How does a small protein grip a surface that mixes positive charge with only a little nonpolar area? That was the problem posed by this site on an OsmC family protein from Bacillus glycinifermentans, where arginines and lysines lay alongside serines, a glycine, a valine and a methionine. Charged groups are costly to pull out of water, and nonpolar groups need a close fit. Every structure and binding effect described here, however plausible, was computed rather than measured.

Target sequence: MKTNVKIVWNNGVKGDGSLKTEFLNTKIAIPAEFGGSGDGSSPKEILVASATACYTSVLVSMIESRGLPVVDVAVDSEGLSSDDEFKIIHRPRIVLSEKATEKQTQSANRIFAAADRGCTVGNLLKKADVKIEVRGEIFTK

Starting binder, a 64-residue minibinder: NEERYREAKEEFIDEFGGDLTDEEYDDVMFAFDAVWMRKQGMPVDVEEIFDEELEEIYEEIEEI

Co-folded model of the target and the binder:
């Protein structure tokens, strides 16, 4: 599988770019703290978005693999920078239908860790010493 | 195929699930997930997981 990314950039450090792929189209800019306009997505924002999309894709697939009766899935993630550390926190939320068995409910929390284990983007980031936490929540409707 | 996969998973859990530590159980369930995802064409990272026993189990599941 081949992924192509094209950027067209205008007006130097204070300017912005158009980032395009087959399905992605977004404005990018250099963050204001680095002398840019701040009026577009930063590389760190895109990196966290990529990790979140991968984690969510794996989570949804494993939900299906395990036959969990899920009616809603959402993932909120954040990237946190400090002096020598970059950290990503994924906060997945799944809503089980009222038909979920007690066994399914009790075991559902383990799926959040399984999705992190199978996340190719997340595991690549871990090799670069990025810290990844998962703080999942399960609700019943 | 999907029906076979589910039957194999249920049989494994019924026969061996009580004999496994929590970690061994999670490893086996991950192997089932990984095979299922690969048959759907979904990328999944399996690089860090396999000792000899789990690799054999993964290959047996894959043949389903």

In the starting model, the binder's second helix made most of the contacts. Its acidic residues paired with target Arg66, Arg110 and Arg117, while its Phe30 and Met37 lay against target Met62. The following loop reached target Gly118 through Lys127. All mutations were in the binder, and each step was built on, and compared with, the best design so far, called the current lead.

Step 1 evaluated D27L, F30N and M37W, which together greatly hurt predicted binding. No reliable bound arrangement emerged. Binder Asp27 had formed a salt bridge with target Arg117, Phe30 had touched target Met62, Arg117 and Gly118, and Met37 had covered target Val58, Ser61 and Met62. Charge, nonpolar surface and size all changed at once, so no single cause could be assigned.

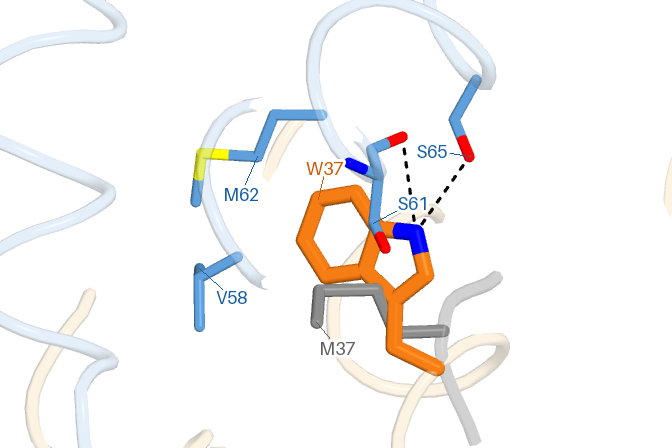
M37W beside target Val58, Ser61, Met62 and Ser65, with the old side chain gray, the new one orange and target residues blue. Throughout, dashed lines are the polar contacts of just the one model drawn; the text follows the consensus of the predictions, so the two can differ.

Step 2 swapped in Y5E, D27P, D33N and I49V, and the binder ended up far weaker in the prediction, again without a dependable placement. Binder Asp33 had hydrogen-bonded to target Ser65 and paired with target Arg66; asparagine lacks the charge for that pairing. Proline also removed the acid at position 27 and may have distorted the helix.

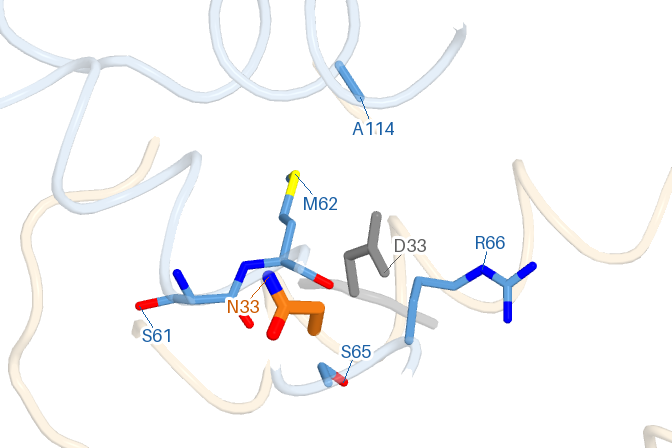
D33N with target Ser61, Met62, Ser65, Arg66 and Ala114.

The bottom line on step 3, F30Y, was essentially unaffected predicted binding. Tyrosine met the same target residues, Met62, Arg117 and Gly118. The ring apparently did the work, with the hydroxyl adding little, and Phe30 stayed.

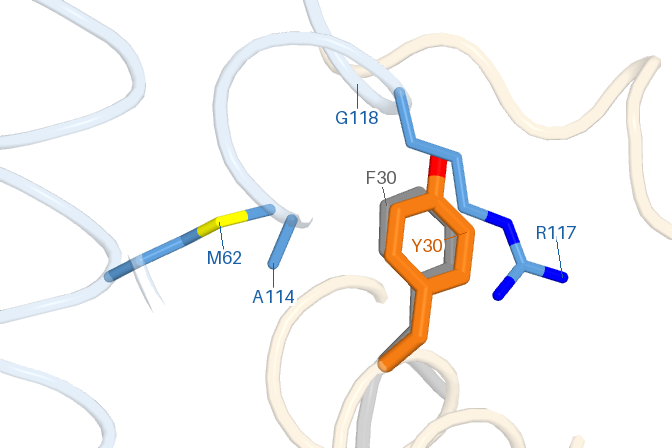
F30Y with target Met62, Ala114, Arg117 and Gly118.

Carrying E47M in step 4, the binder formed a predicted interaction that roughly matched the current lead's. The loop's salt bridge to target Lys127 disappeared, and methionine found no lasting partner. That ion pair seemed dispensable, perhaps because water competed for it, but with no gain the mutation was dropped.

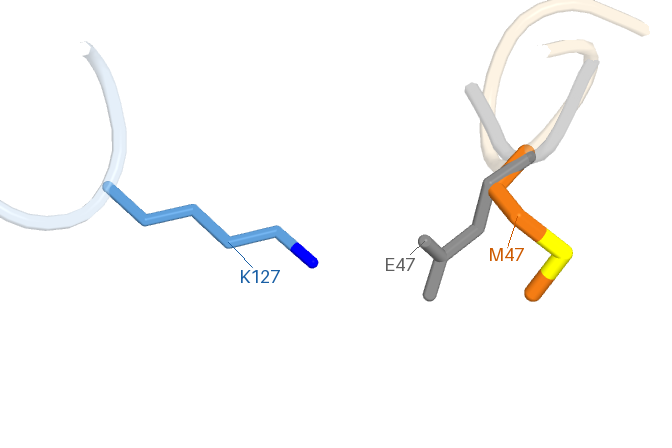
E47M with target Lys127.

Step 5 tested D27Y, which badly hurt predicted binding and left no trustworthy model of the complex. This single mutation isolated position 27, in the second helix. Tyrosine could not replace the salt bridge to target Arg117, and its bulk may have added to the trouble.

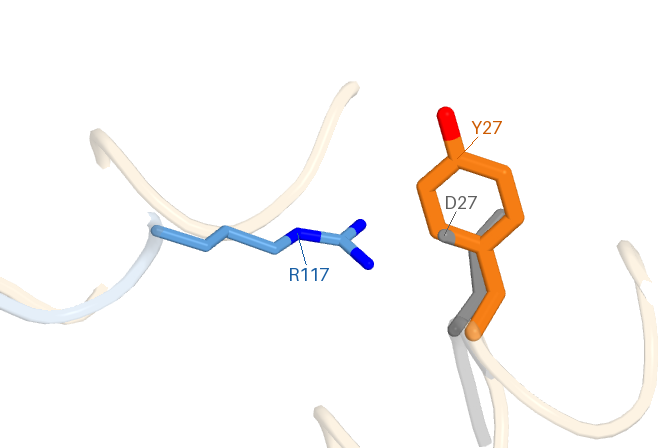
D27Y laid onto the earlier design's pose, with target Arg117.

With R6H and M29E swapped in at step 6, the binder came out stronger in the prediction and became the current lead. Binder Met29 had merely rested against target Arg66. Glutamate kept that contact and added salt bridges to target Arg66 and Arg110 and a hydrogen bond to target Ser107. His6, in the first helix, only grazed target residues 64 to 67. Glu29 was the likelier contributor, though the pair was not separated.

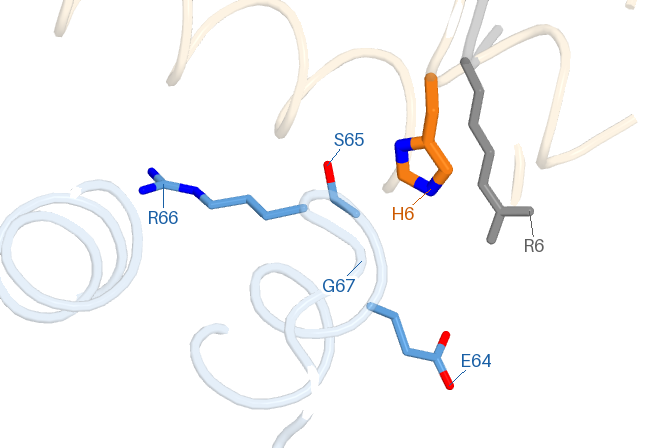
R6H with target Glu64, Ser65, Arg66 and Gly67.

For Y5I, F30L and F50Y in step 7, the verdict was poorer predicted binding. Binder Tyr5 had by then been hydrogen-bonding to target Ser65, which an isoleucine side chain cannot do. Leu30 made only glancing contacts where the ring had packed, Tyr50 made no steady ones, and binder Asp27 lost its salt bridge. Any of these losses could have mattered.

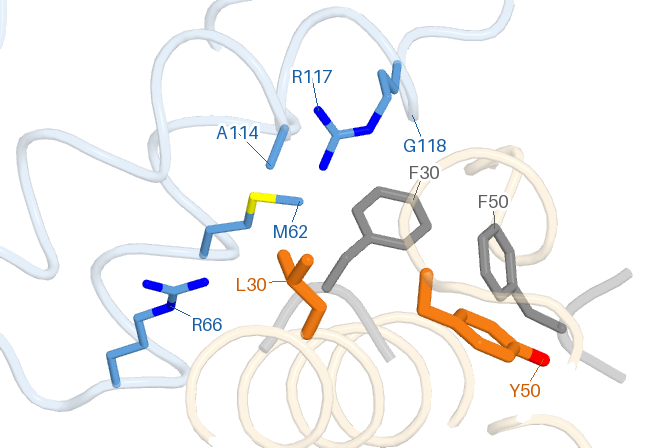
F30L and F50Y with target Met62, Arg66, Ala114, Arg117 and Gly118.

Bearing K9R in step 8, the binder formed a stronger predicted interaction and took over as the current lead. In the first helix, Lys9 had hardly reached target Arg66, whereas arginine packed against it despite their like charges. Flat guanidinium groups can stack, especially with acids nearby, which may explain the gain. Binder Asp33 also gained packing on target Ser65, and Ile49 on target Arg117.

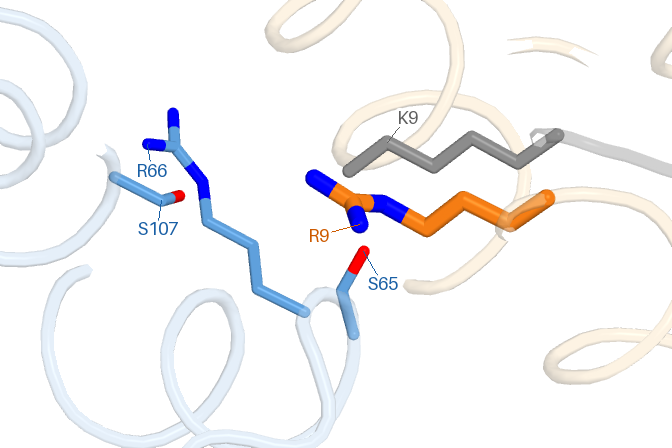
K9R with target Ser65, Arg66 and Ser107.

Step 9 evaluated Y5F, D27E and D33E, which sharply hurt predicted binding; the binder could no longer be placed with confidence. The mutations looked conservative, removing the hydroxyl from the tyrosine that bonded to target Ser65 and lengthening two acids by one carbon each. Charge was unchanged, suggesting that the exact placement of polar groups mattered.

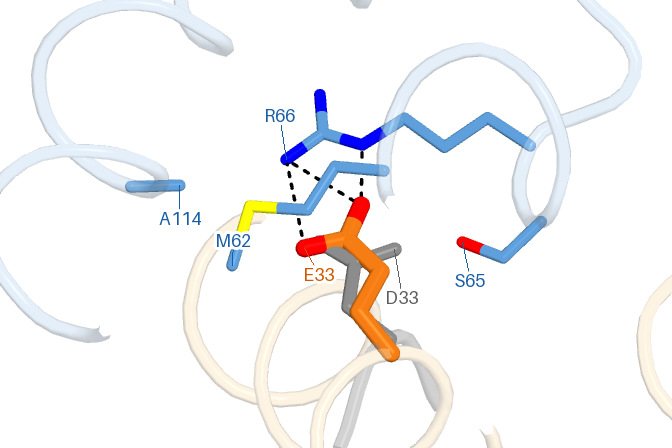
D33E with target Met62, Ser65, Arg66 and Ala114.

Once N1S, Y5H, V28A and M42I were swapped in at step 10, the binder ended up weaker in the prediction. His5 only brushed target Ser65, losing the tyrosine's hydrogen bond. Ile42 touched target Ser61 as methionine had, and binder positions 1 and 28 had no steady contacts. The lost bond was one possible cause among several.

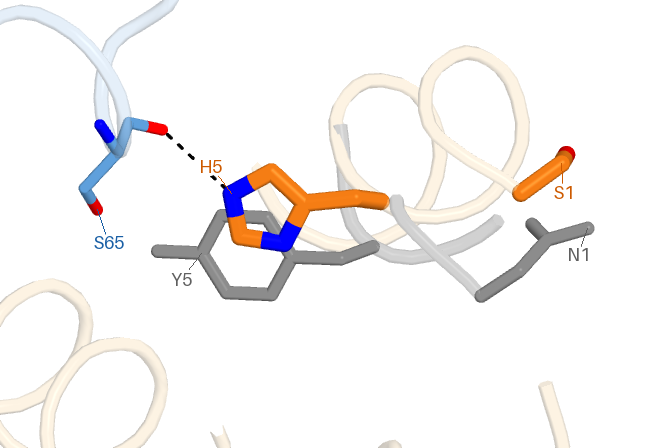
Y5H and N1S with target Ser65.

Step 11, with R9N, P43M and V44A, came down to much poorer predicted binding. The short Asn9 gave up the packing against target Arg66. In the loop, Met43 skimmed target Thr120 as proline had, but Ala44 lost contact with target Gly118, and binder Asp45 lost its backbone hydrogen bond to that glycine. Two separate parts of the interface had apparently loosened.

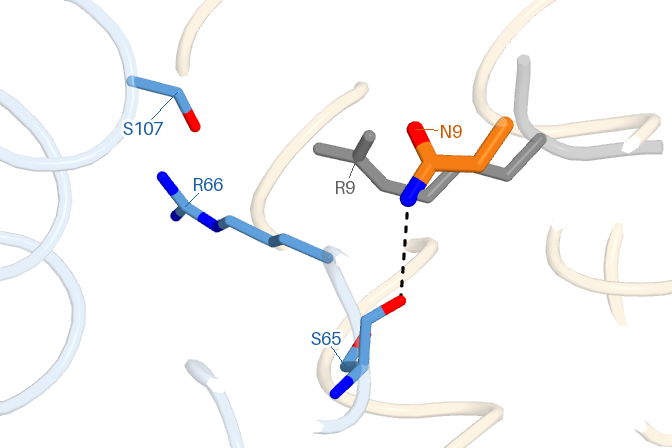
R9N with target Ser65, Arg66 and Ser107.

With D45E in step 12, the binder's predicted interaction was about equal to the current lead's. Glutamate no longer packed against target Gly118, but kept the backbone hydrogen bond to it, along with contacts to target Thr120 and Asn123. A backbone bond depends little on side-chain length, which may explain the tolerance. Asp45 was retained.

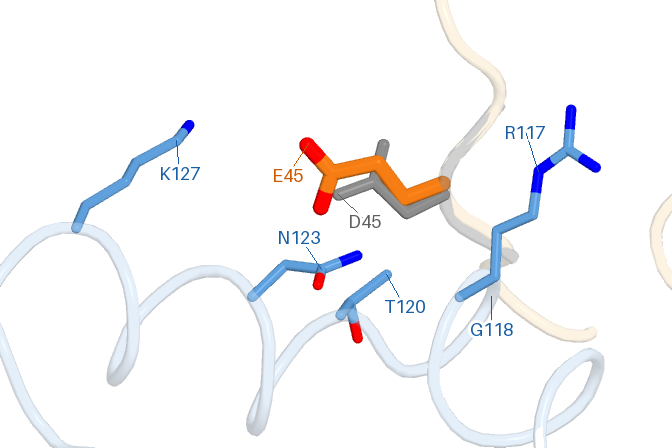
D45E with target Arg117, Gly118, Thr120, Asn123 and Lys127.

Step 13 assessed R9Q, D22N, D27A and E29Y, which hurt predicted binding. Ala27 and Tyr29 forfeited salt bridges to target Arg117 and Arg66. Gln9 bonded to the backbone of target Ser65 and Asn22 touched target Arg110, evidently without compensating. The complex still held together without an acid at position 27, so the collapse in step 5 probably reflected more than lost charge.

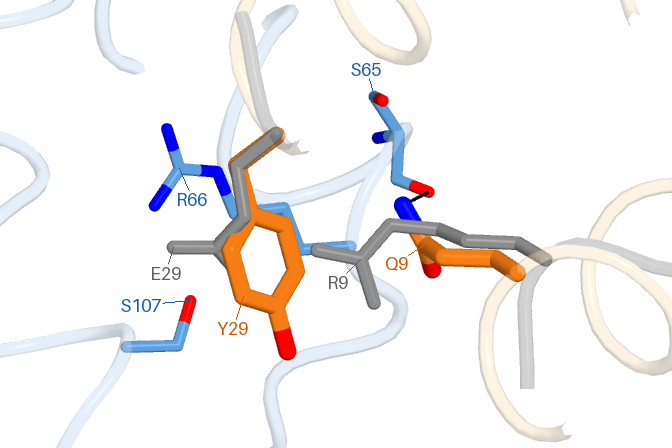
E29Y and R9Q with target Ser65, Arg66 and Ser107.

Substituting E29V in step 14 left the binder weaker in the prediction. Valine scarcely reached target Arg66 and could supply neither the salt bridge nor the hydrogen bond to target Ser107. This single mutation supported the idea that a long, acidic side chain suited position 29.

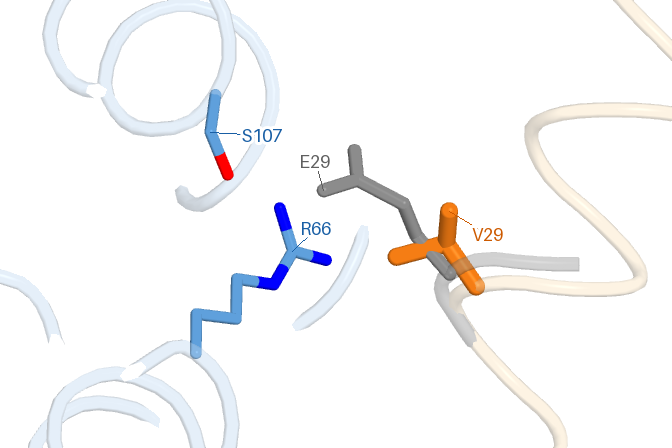
E29V with target Arg66 and Ser107.

The result of step 15, E29L with D33A, was far poorer predicted binding, with no credible bound arrangement. Both acids that paired with target Arg66 were gone, as were their hydrogen bonds to target Ser107 and Ser65. Comparison with the milder loss in step 14 suggested an important role for Asp33, although leucine and valine need not behave alike.

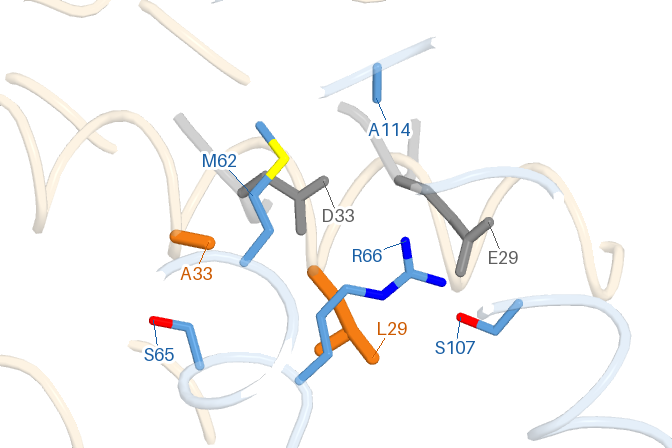
D33A and E29L with target Met62, Ser65, Arg66, Ser107 and Ala114.

Carrying I13F, W36F, E48S and Y58F in step 16, the binder made a stronger predicted interaction and became the current lead. Glu48 had lacked a steady partner, but the small Ser48 packed against target Arg117 and hydrogen-bonded to it, with backbone participation. Phe36 kept tryptophan's contacts with target Glu64 and Ser65, while Phe13 and Phe58 made none. Ser48 offered the most visible explanation, but was never tested alone.

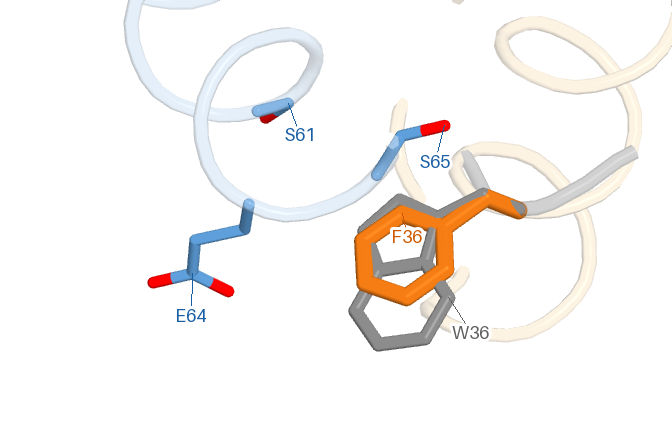
W36F with target Ser61, Glu64 and Ser65.

Step 17 evaluated Y5H, E59N and E63A, which helped predicted binding, and all three were kept. His5 maintained tyrosine's contacts with target Ser65 and added a hydrogen bond to its backbone, while binder His6 gained contact with target Gly67. The other two mutations, in the third helix, made no steady contacts. Y5H had also appeared in the weaker design of step 10, so its behavior seemed to depend on the surrounding sequence.

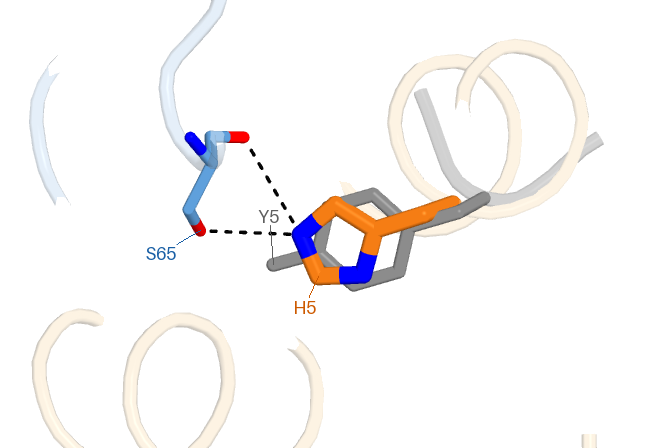
Y5H with target Ser65.

This design was the best overall, predicted to bind far better than the start and with a confidently modelled interface. It carried Y5H, R6H, K9R, I13F, M29E, W36F, E48S, Y58F, E59N and E63A.

Final binder: NEERHHEAREEFFDEFGGDLTDEEYDDVEFAFDAVFMRKQGMPVDVESIFDEELEEIFNEIEAI

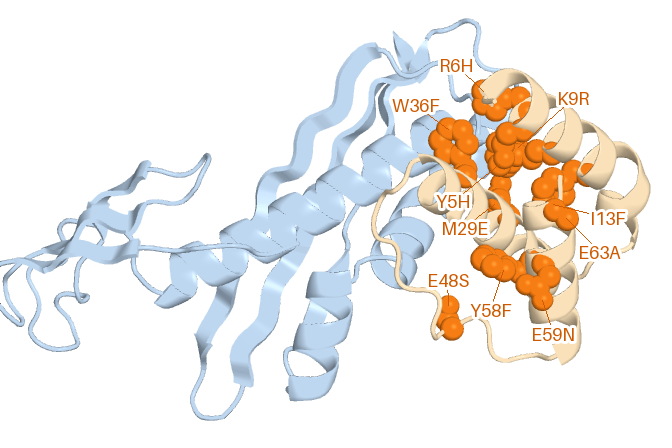
The whole final complex, with the target pale blue, the binder pale orange and side chains that differ from the start as orange spheres.

What did this target want? The predictions favored well-placed acids on the binder's second helix: Asp27 facing target Arg117, Glu29 reaching target Arg66, Arg110 and Ser107, and Asp33 engaging target Ser65 and Arg66. Beside them, the favored designs had an aromatic ring at position 30 and methionine at 37 over target Met62. In the first helix, they had arginine at 9 and hydrogen-bonding side chains at 5 and 6 near target Ser65. In the loop, they had Val44 and the backbone of residue 45 against target Gly118, and serine at 48 beside target Arg117.

The predictions argued most directly against tyrosine at binder position 27 and valine at 29. Evidence from combined mutations also discouraged replacing Asp33, even with glutamate, removing the ring at 30, or shortening Arg9 and Val44.